# Designing a minibinder for a putative galactitol-specific PTS IIB component

The target was a putative galactitol-specific IIB component of the PTS system, from the Terrabacteria group.

Target sequence: MKKCKILCVCGSGTVSSAMVAGKITEQLNERGWEVHAVETSPNGVETALSGDTYDLIACVSPVYQDFGIPKVNAVGMLTGMSENQVIEECLKILDNK

Starting binder sequence: SNLPARVAYFRSRLKRLTILLQNEDLDEFKKEFDKVEVELDKEDDPDFAEPKRILRILKAVFKDYQ

Backbone model:
Amino acid sequence: MKKCKILCVCGSGTVSSAMVAGKITEQLNERGWEVHAVETSPNGVETALSGDTYDLIACVSPVYQDFGIPKVNAVGMLTGMSENQVIEECLKILDNK
Amino acid sequence: SNLPARVAYFRSRLKRLTILLQNEDLDEFKKEFDKVEVELDKEDDPDFAEPKRILRILKAVFKDYQ
Repeated sequence: MKKCKILCVCGSGTVSSAMVAGKITEQLNERGWEVHAVETSPNGVETALSGDTYDLIACVSPVYQDFGIPKVNAVGMLTGMSENQVIEECLKILDNK
Repeated sequence: SNLPARVAYFRSRLKRLTILLQNEDLDEFKKEFDKVEVELDKEDDPDFAEPKRILRILKAVFKDYQ
């Protein structure tokens, strides 16, 4: 299995980042990726990125600052309405790393 | 009488709202959201509980953009 590390960013007013991280992990596992997912709030993103290297940031809350790490809007995992689009965007990033 | 079709109609609009938010088309999101909110509020069958829950999620996420 190929390995990746993903930072999941979720605000206090949404479903917990654990659910989004779990859905992404499960669906990327089905596509041959071993996922290490870390959860944070928007205010914690800079600290998380200073402490480790990430392949992408999965955003449920906006992350406006450019940290040089690809971002994927993951709202579709919360709503369930476009989960495949989220995964395809993740794969596009991961297959080019 | 065609309850599944009405639910499917709202699910398709919620999918559009999700995509608009994912693409950060915030002005179009707000326009479509306001229309869907009014229309969905008129539905009172329990089968619309899930569409209403999804709309509340979208509203909460959109607040993070404001």

Every structure and every claim about binding here comes from computational prediction, not from measurement.

## Helix 3 and the loop after helix 1

We begin with two binder substitutions, E to K at position 24 and I to M at position 54. They were predicted to diminish binding sharply against the baseline, the best design so far, which here was the starting sequence. In helix 3, I54 had rested on target T79, whereas methionine only grazed target L78 and T79. Loop residue 24 traded a faint contact with target N73 for one with target Y64. Binder Q22 also lost its hydrogen bond to the target G76 backbone, suggesting that the disturbance spread.

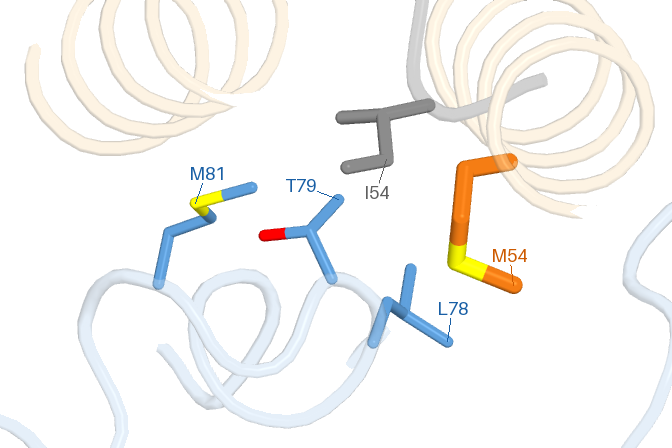
I to M at position 54 near target L78, T79 and M81, with the old side chain gray, the new one orange and target residues blue. Here and below, any dashes link polar atoms that lie close in one sampled model; the discussion ignores those that don't recur across predictions.

The next candidate carried D to Y at position 64 and Y to V at position 65, and was predicted to be strongly deleterious. In the baseline, both residues lay against target P62, with D64 hydrogen bonding to target S61 and Y65 to target N73. The candidate could not be placed reliably on the target. Perhaps valine was too small to stand in for the ring.

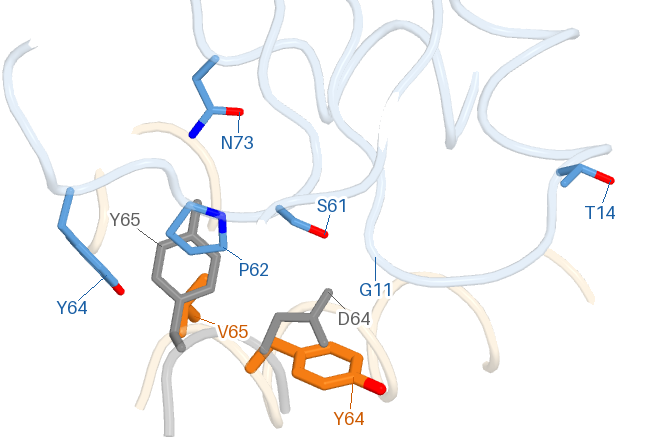
D to Y at position 64 and Y to V at position 65, with target G11, T14, S61, P62, Y64 and N73.

Combining R to V at position 11 with Y to R at position 65 was also predicted to diminish binding greatly. This removed both the long side chain that lay on target M81 and the ring on target P62. No trustworthy binding arrangement emerged, and either substitution could have been responsible.

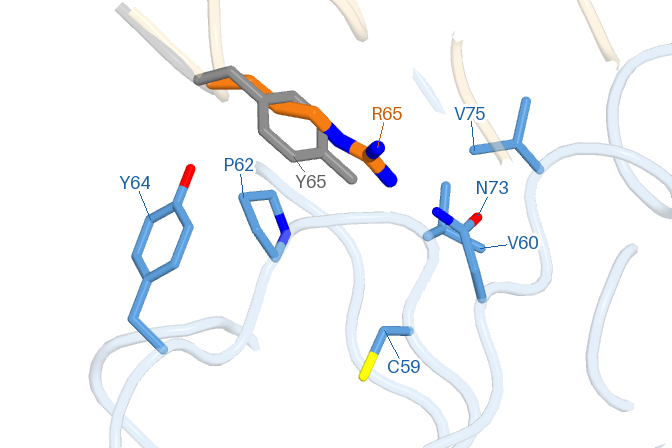
Y to R at position 65, with target C59, V60, P62, Y64, N73 and V75.

## Helix 1 beside target M81

For K to I at position 15 with N to D at position 23, the prediction was deleterious. Isoleucine leaned on target M81 just as lysine had, while aspartate gave up a faint contact with target Q85. These small differences explain little, although both substitutions made the binder's charge more negative.

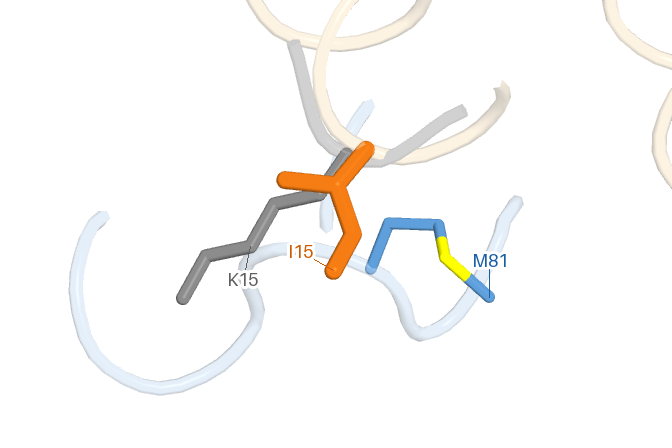
K to I at position 15, beside target M81.

Then came L to F at position 14 and K to Y at position 15, together predicted to diminish binding. F14 settled on target M81, which leucine had only brushed, and Y15 reached target S82 as well as M81. But binder T18 came off M81, and binder Q22 lost its hydrogen bonds to the target's G76 backbone and S82. The rings may have won their own contacts at their neighbors' expense.

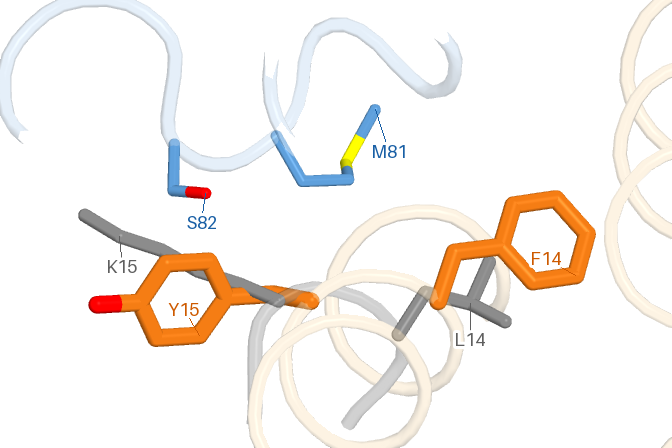
K to Y at position 15 and L to F at position 14, with target M81 and S82.

## Around target V60, N73 and L78

A candidate with D to R at position 64 and Y to W at position 65 was predicted to boost binding, and it became the baseline. Aspartate had hydrogen bonded to target S61; the longer arginine lay along that residue and bonded to the target V60 backbone. Tryptophan gave up tyrosine's bond to target N73 but spread over target V60, S61, P62 and V75, while binder Q22 and E24 picked up bonds to N73. Arginine is a good donor for backbone carbonyls and tryptophan covers a broad surface, so either could have helped.

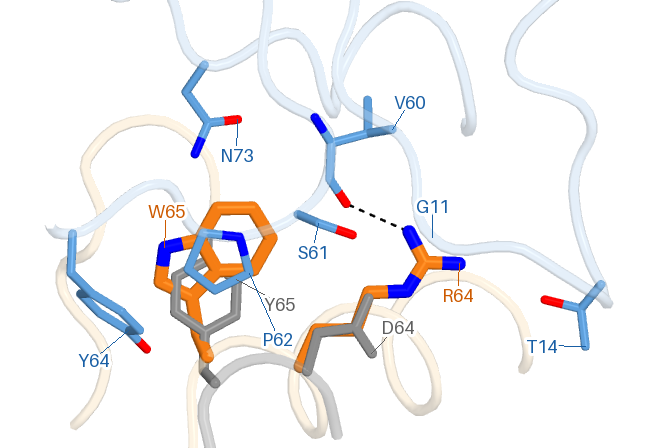
D to R at position 64 and Y to W at position 65, with target G11, T14, V60, S61, P62, Y64 and N73.

In helix 1, I to S at position 19 and L to M at position 21 were predicted to be beneficial, and both were carried forward. Locally, little changed. Serine only skimmed target S82 and Q85, as isoleucine had, and methionine kept the contact with target V75 and the backbone hydrogen bond to target N73. Elsewhere, binder I57 regained contact with target L78 and binder W65 made a backbone bond to target Y64, while binder Q22 lost bonds. A subtle reseating is plausible, but the contacts offer no clear explanation.

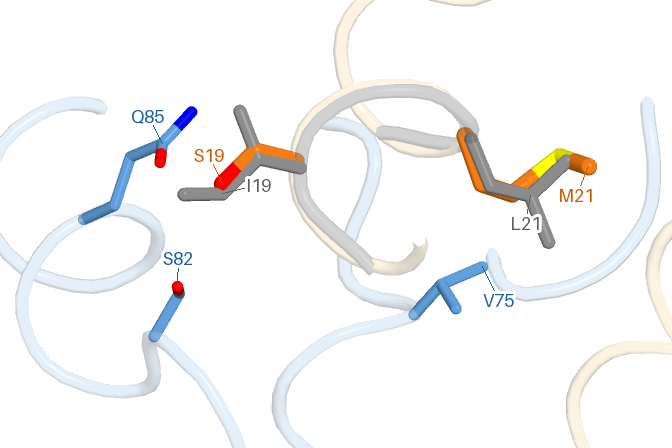
L to M at position 21 and I to S at position 19, with target V75, S82 and Q85.

The pairing of E to N at position 24 with I to H at position 57 was predicted to be highly deleterious. E24 had hydrogen bonded to target N73, and I57 had sat against target L78. The candidate had no dependable placement, so we can only suppose that a shorter side chain at 24 or a polar ring at 57 fitted poorly.

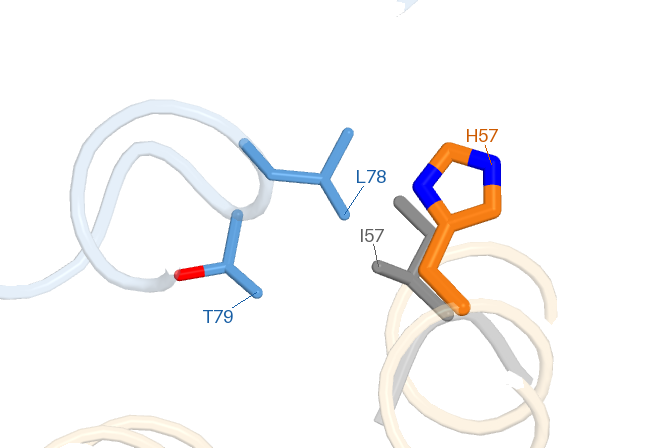
I to H at position 57, beside target L78 and T79.

At the same sites, E to S at position 24 and I to Y at position 57 were predicted to diminish binding severely. Tyrosine touched more of the target than isoleucine had, adding T14 and V15 to L78. Serine, however, lost the bond to target N73 and made no lasting contact. Glutamate's reach or charge may have mattered, though a ring at 57 may also have been unwelcome.

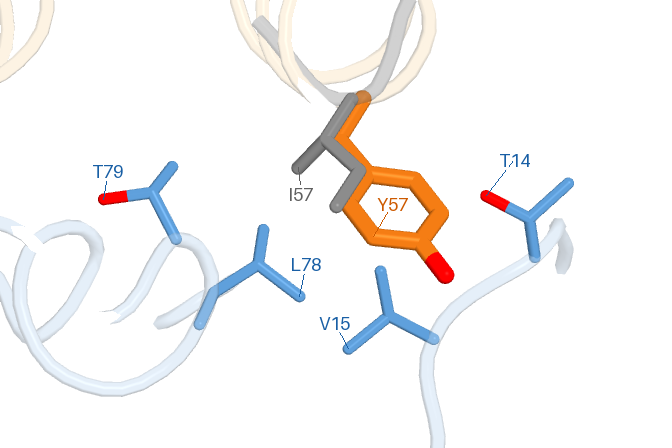
I to Y at position 57, with target T14, V15, L78 and T79.

Restoring two starting residues, R to D at position 64 and W to Y at position 65, was predicted to be deleterious. Their original hydrogen bonds to target S61 and N73 returned. Gone were arginine's bond to the target V60 backbone and tryptophan's broad coverage, which supported the value of that pair without separating its members.

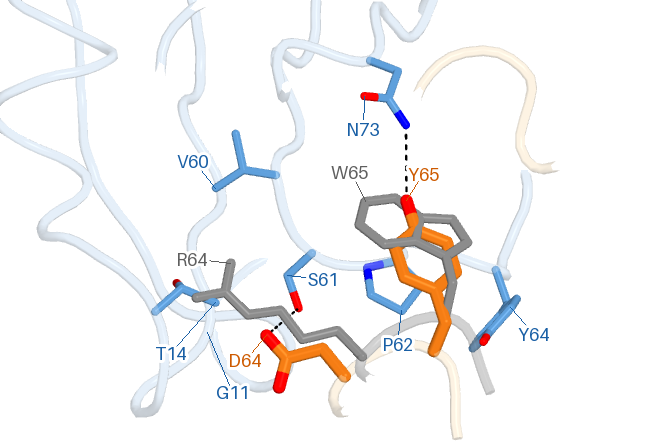
W to Y at position 65 and R to D at position 64, with target G11, T14, V60, S61, P62, Y64 and N73.

With R to W at position 11 and W to Q at position 65, binding was predicted to diminish drastically. The residues replaced had lain on target M81 and on the patch around target P62, and the candidate found no convincing position. Every non-aromatic residue tried at 65 had this result, which suggests a need for a ring, though each came with a second substitution.

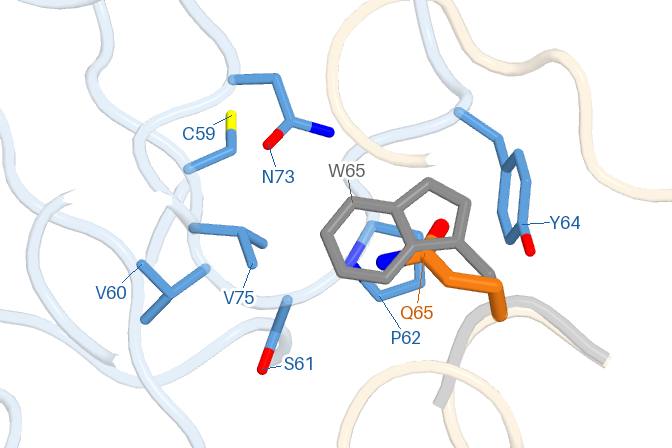
W to Q at position 65, with the variant laid onto the earlier design's pose beside target C59, V60, S61, P62, Y64, N73 and V75.

## Around target V75

Two conservative substitutions, K to R at position 15 and V to I at position 61, were predicted to diminish binding. Arginine stayed on target M81, and isoleucine added target L78 to valine's contact with target V75. Meanwhile, binder I57 lost L78, and binder W65 lost its backbone bond to target Y64. One extra carbon at 61 may have been enough to crowd its neighbors.

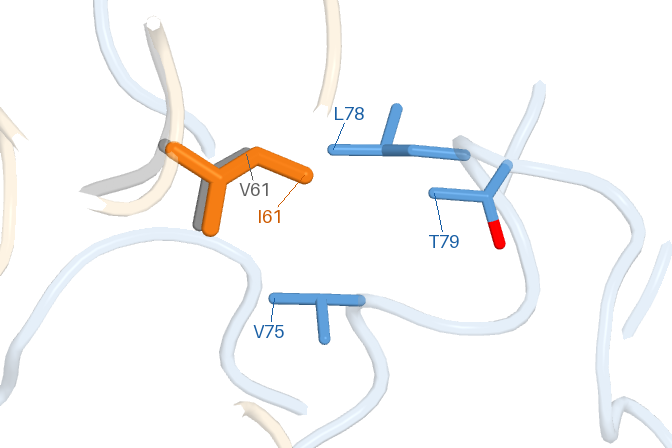
V to I at position 61, with target V75, L78 and T79.

A strongly deleterious prediction followed M to L at position 21 and I to L at position 54. L21 still touched target V75 but lacked the backbone hydrogen bond to target N73, while L54 kept target T79 and added target M81. Leucine at 21 had made that bond in the starting design, so the loss may have reflected the combination. The contacts hardly account for so large an effect.

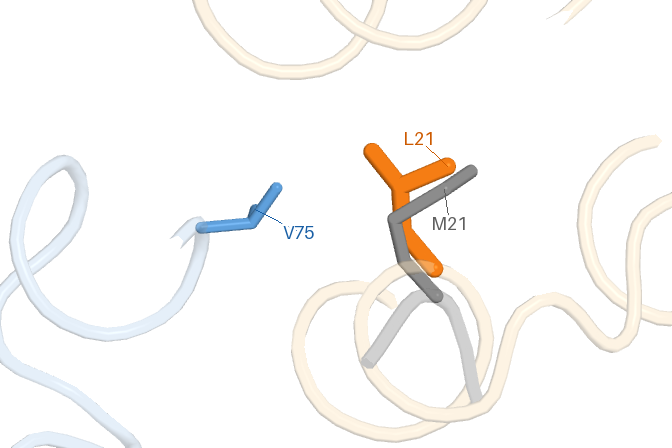
M to L at position 21, beside target V75.

Next, K to R at position 31 and W to Y at position 65 were predicted to be neutral, and the baseline stood. Position 31, in helix 2, made no steady target contact with either residue. Tyrosine gave up target V60 and V75 but stayed on target S61 and P62, and it hydrogen bonded to the S61 backbone and to target N73. With arginine at binder position 64, either ring apparently served.

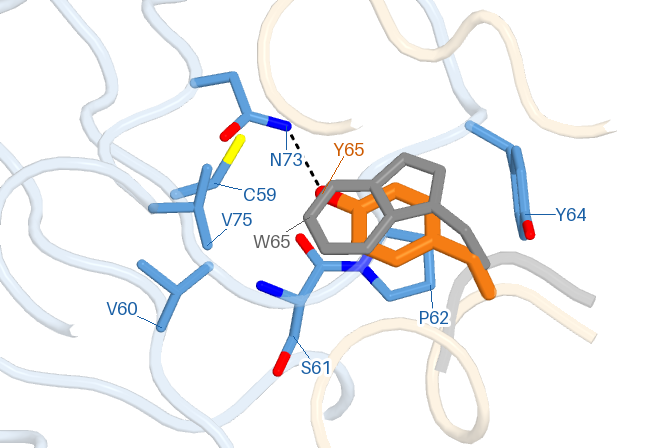
W to Y at position 65, with target C59, V60, S61, P62, Y64, N73 and V75.

## Helices 1 and 3 along the target face

Shortening two side chains, K to S at position 15 and Q to N at position 22, was predicted to diminish binding substantially. Serine scarcely reached target M81, where lysine had lain. Asparagine kept the hydrogen bond to the target G76 backbone and added one to target S82, but no longer rested on target N73. The new bond apparently could not make up for the lost packing.

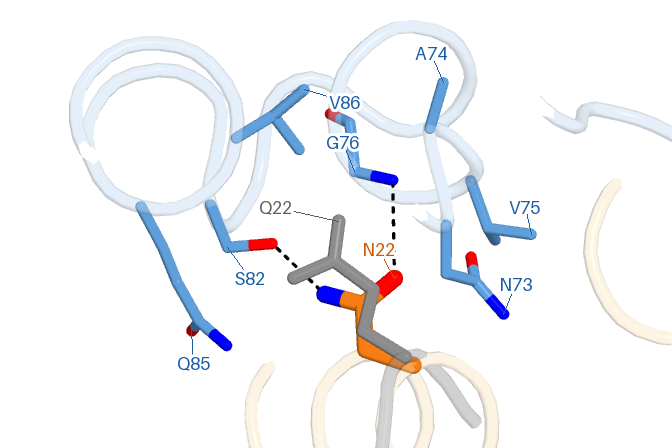
Q to N at position 22, with target N73, A74, V75, G76, S82, Q85 and V86.

The candidate with R to Q at position 11 and M to V at position 21 was predicted to be deleterious. Glutamine only brushed target M81, against which arginine had packed. Valine preserved methionine's contacts with target N73 and V75, but binder E24 lost its bond to N73. Either loss could have contributed.

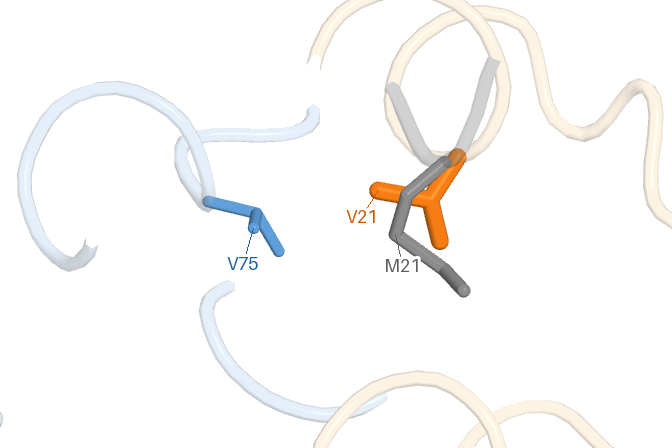
M to V at position 21, beside target V75.

Making L to I at position 3 alongside R to D at position 64 was predicted to diminish binding heavily. Neither residue at position 3 held on to the target. Aspartate bonded to target S61 in place of arginine's bond to the target V60 backbone, and new contacts by binder W65 did not compensate. Since tyrosine at 65 had been tolerated, this pointed to R64 as the more important of that pair, although an indirect effect from position 3 remained possible.

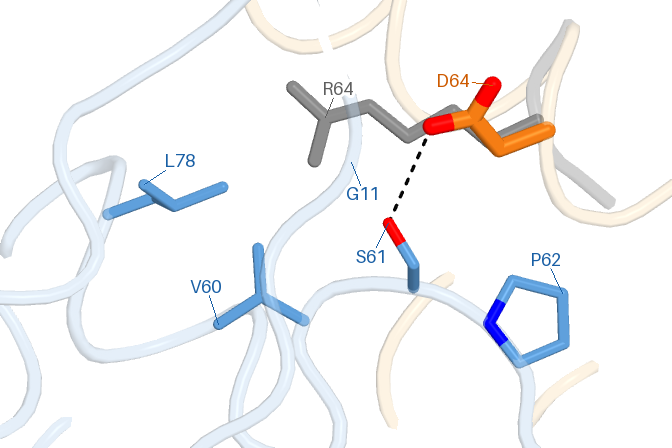
R to D at position 64, with target G11, V60, S61, P62 and L78.

When Q to S at position 22 was joined by L to K at position 58, the prediction was severely deleterious. Q22 had linked target N73 and G76, and L58 had rested on target T79. The candidate had no reliable docked arrangement. Serine may have been too short, or lysine may have brought a charge into a poorly hydrated spot.

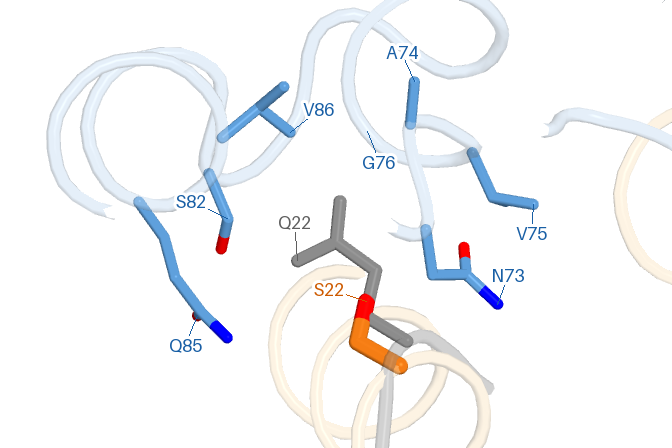
Q to S at position 22, with the variant laid onto the earlier design's pose beside target N73, A74, V75, G76, S82, Q85 and V86.

The substitutions S to T at position 19 and L to H at position 58 were predicted to boost binding, and both were kept. Threonine hydrogen bonded to target S82, which serine had only grazed, and histidine took over leucine's place on target T79. Binder Q22 gained a bond to the S82 backbone and contact with target Q85, while binder I54 moved from T79 to target M81. The richer polar network is a plausible reason, but neither substitution was tested alone.

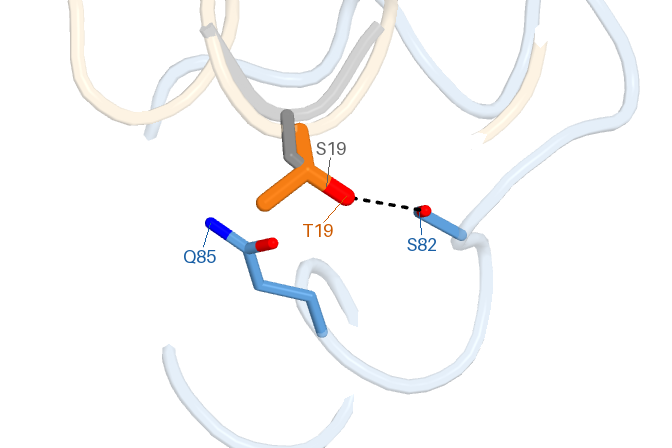
S to T at position 19, with target S82 and Q85.

## What the target wants from a binder

That last candidate was the best overall, with a confidently modelled interface and binding predicted to be far better than at the start. It carried I to T at position 19, L to M at 21, L to H at 58, D to R at 64 and Y to W at 65.

Final binder sequence: SNLPARVAYFRSRLKRLTTLMQNEDLDEFKKEFDKVEVELDKEDDPDFAEPKRILRIHKAVFKRWQ

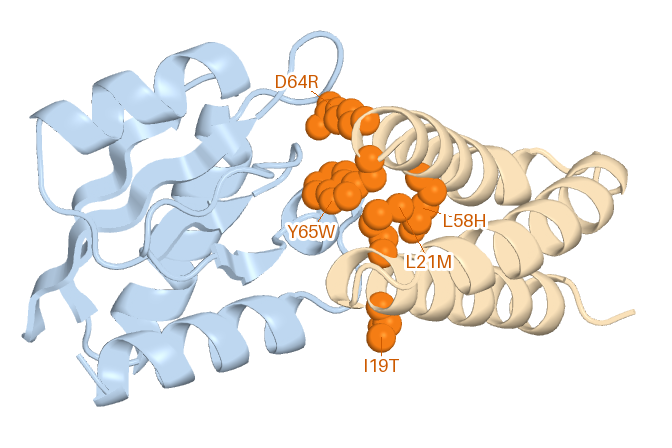
The whole final complex, with the target pale blue, the binder pale orange and side chains that differ from the start as orange spheres.

Because substitutions came in pairs, preferences at single positions are inferences. In helix 3, the predictions favor arginine at 64, able to reach the target V60 backbone, and tryptophan or tyrosine at 65, over target S61 and P62. They favor compact hydrophobic residues at I54, I57 and V61, facing target M81, L78 and V75 respectively, and they accommodate histidine at 58 against target T79.

In helix 1, the predictions favor the long side chains of R11 and K15 on target M81, beside binder L14, and methionine at 21 on target V75. They also favor a run of hydrogen bonding residues from the binder: T18 to target T79, T19 to target S82, Q22 to target G76, S82 and Q85, N23 to target Q85, and the loop's E24 to target N73.

The predictions argue against aspartate at binder position 64, a non-aromatic residue at 65, lysine at 58, and shorter side chains at 11, 15, 22 or 24. They also discourage added bulk at 14, 15, 57 or 61, where larger residues touched more of the target yet belonged to candidates predicted to bind less well.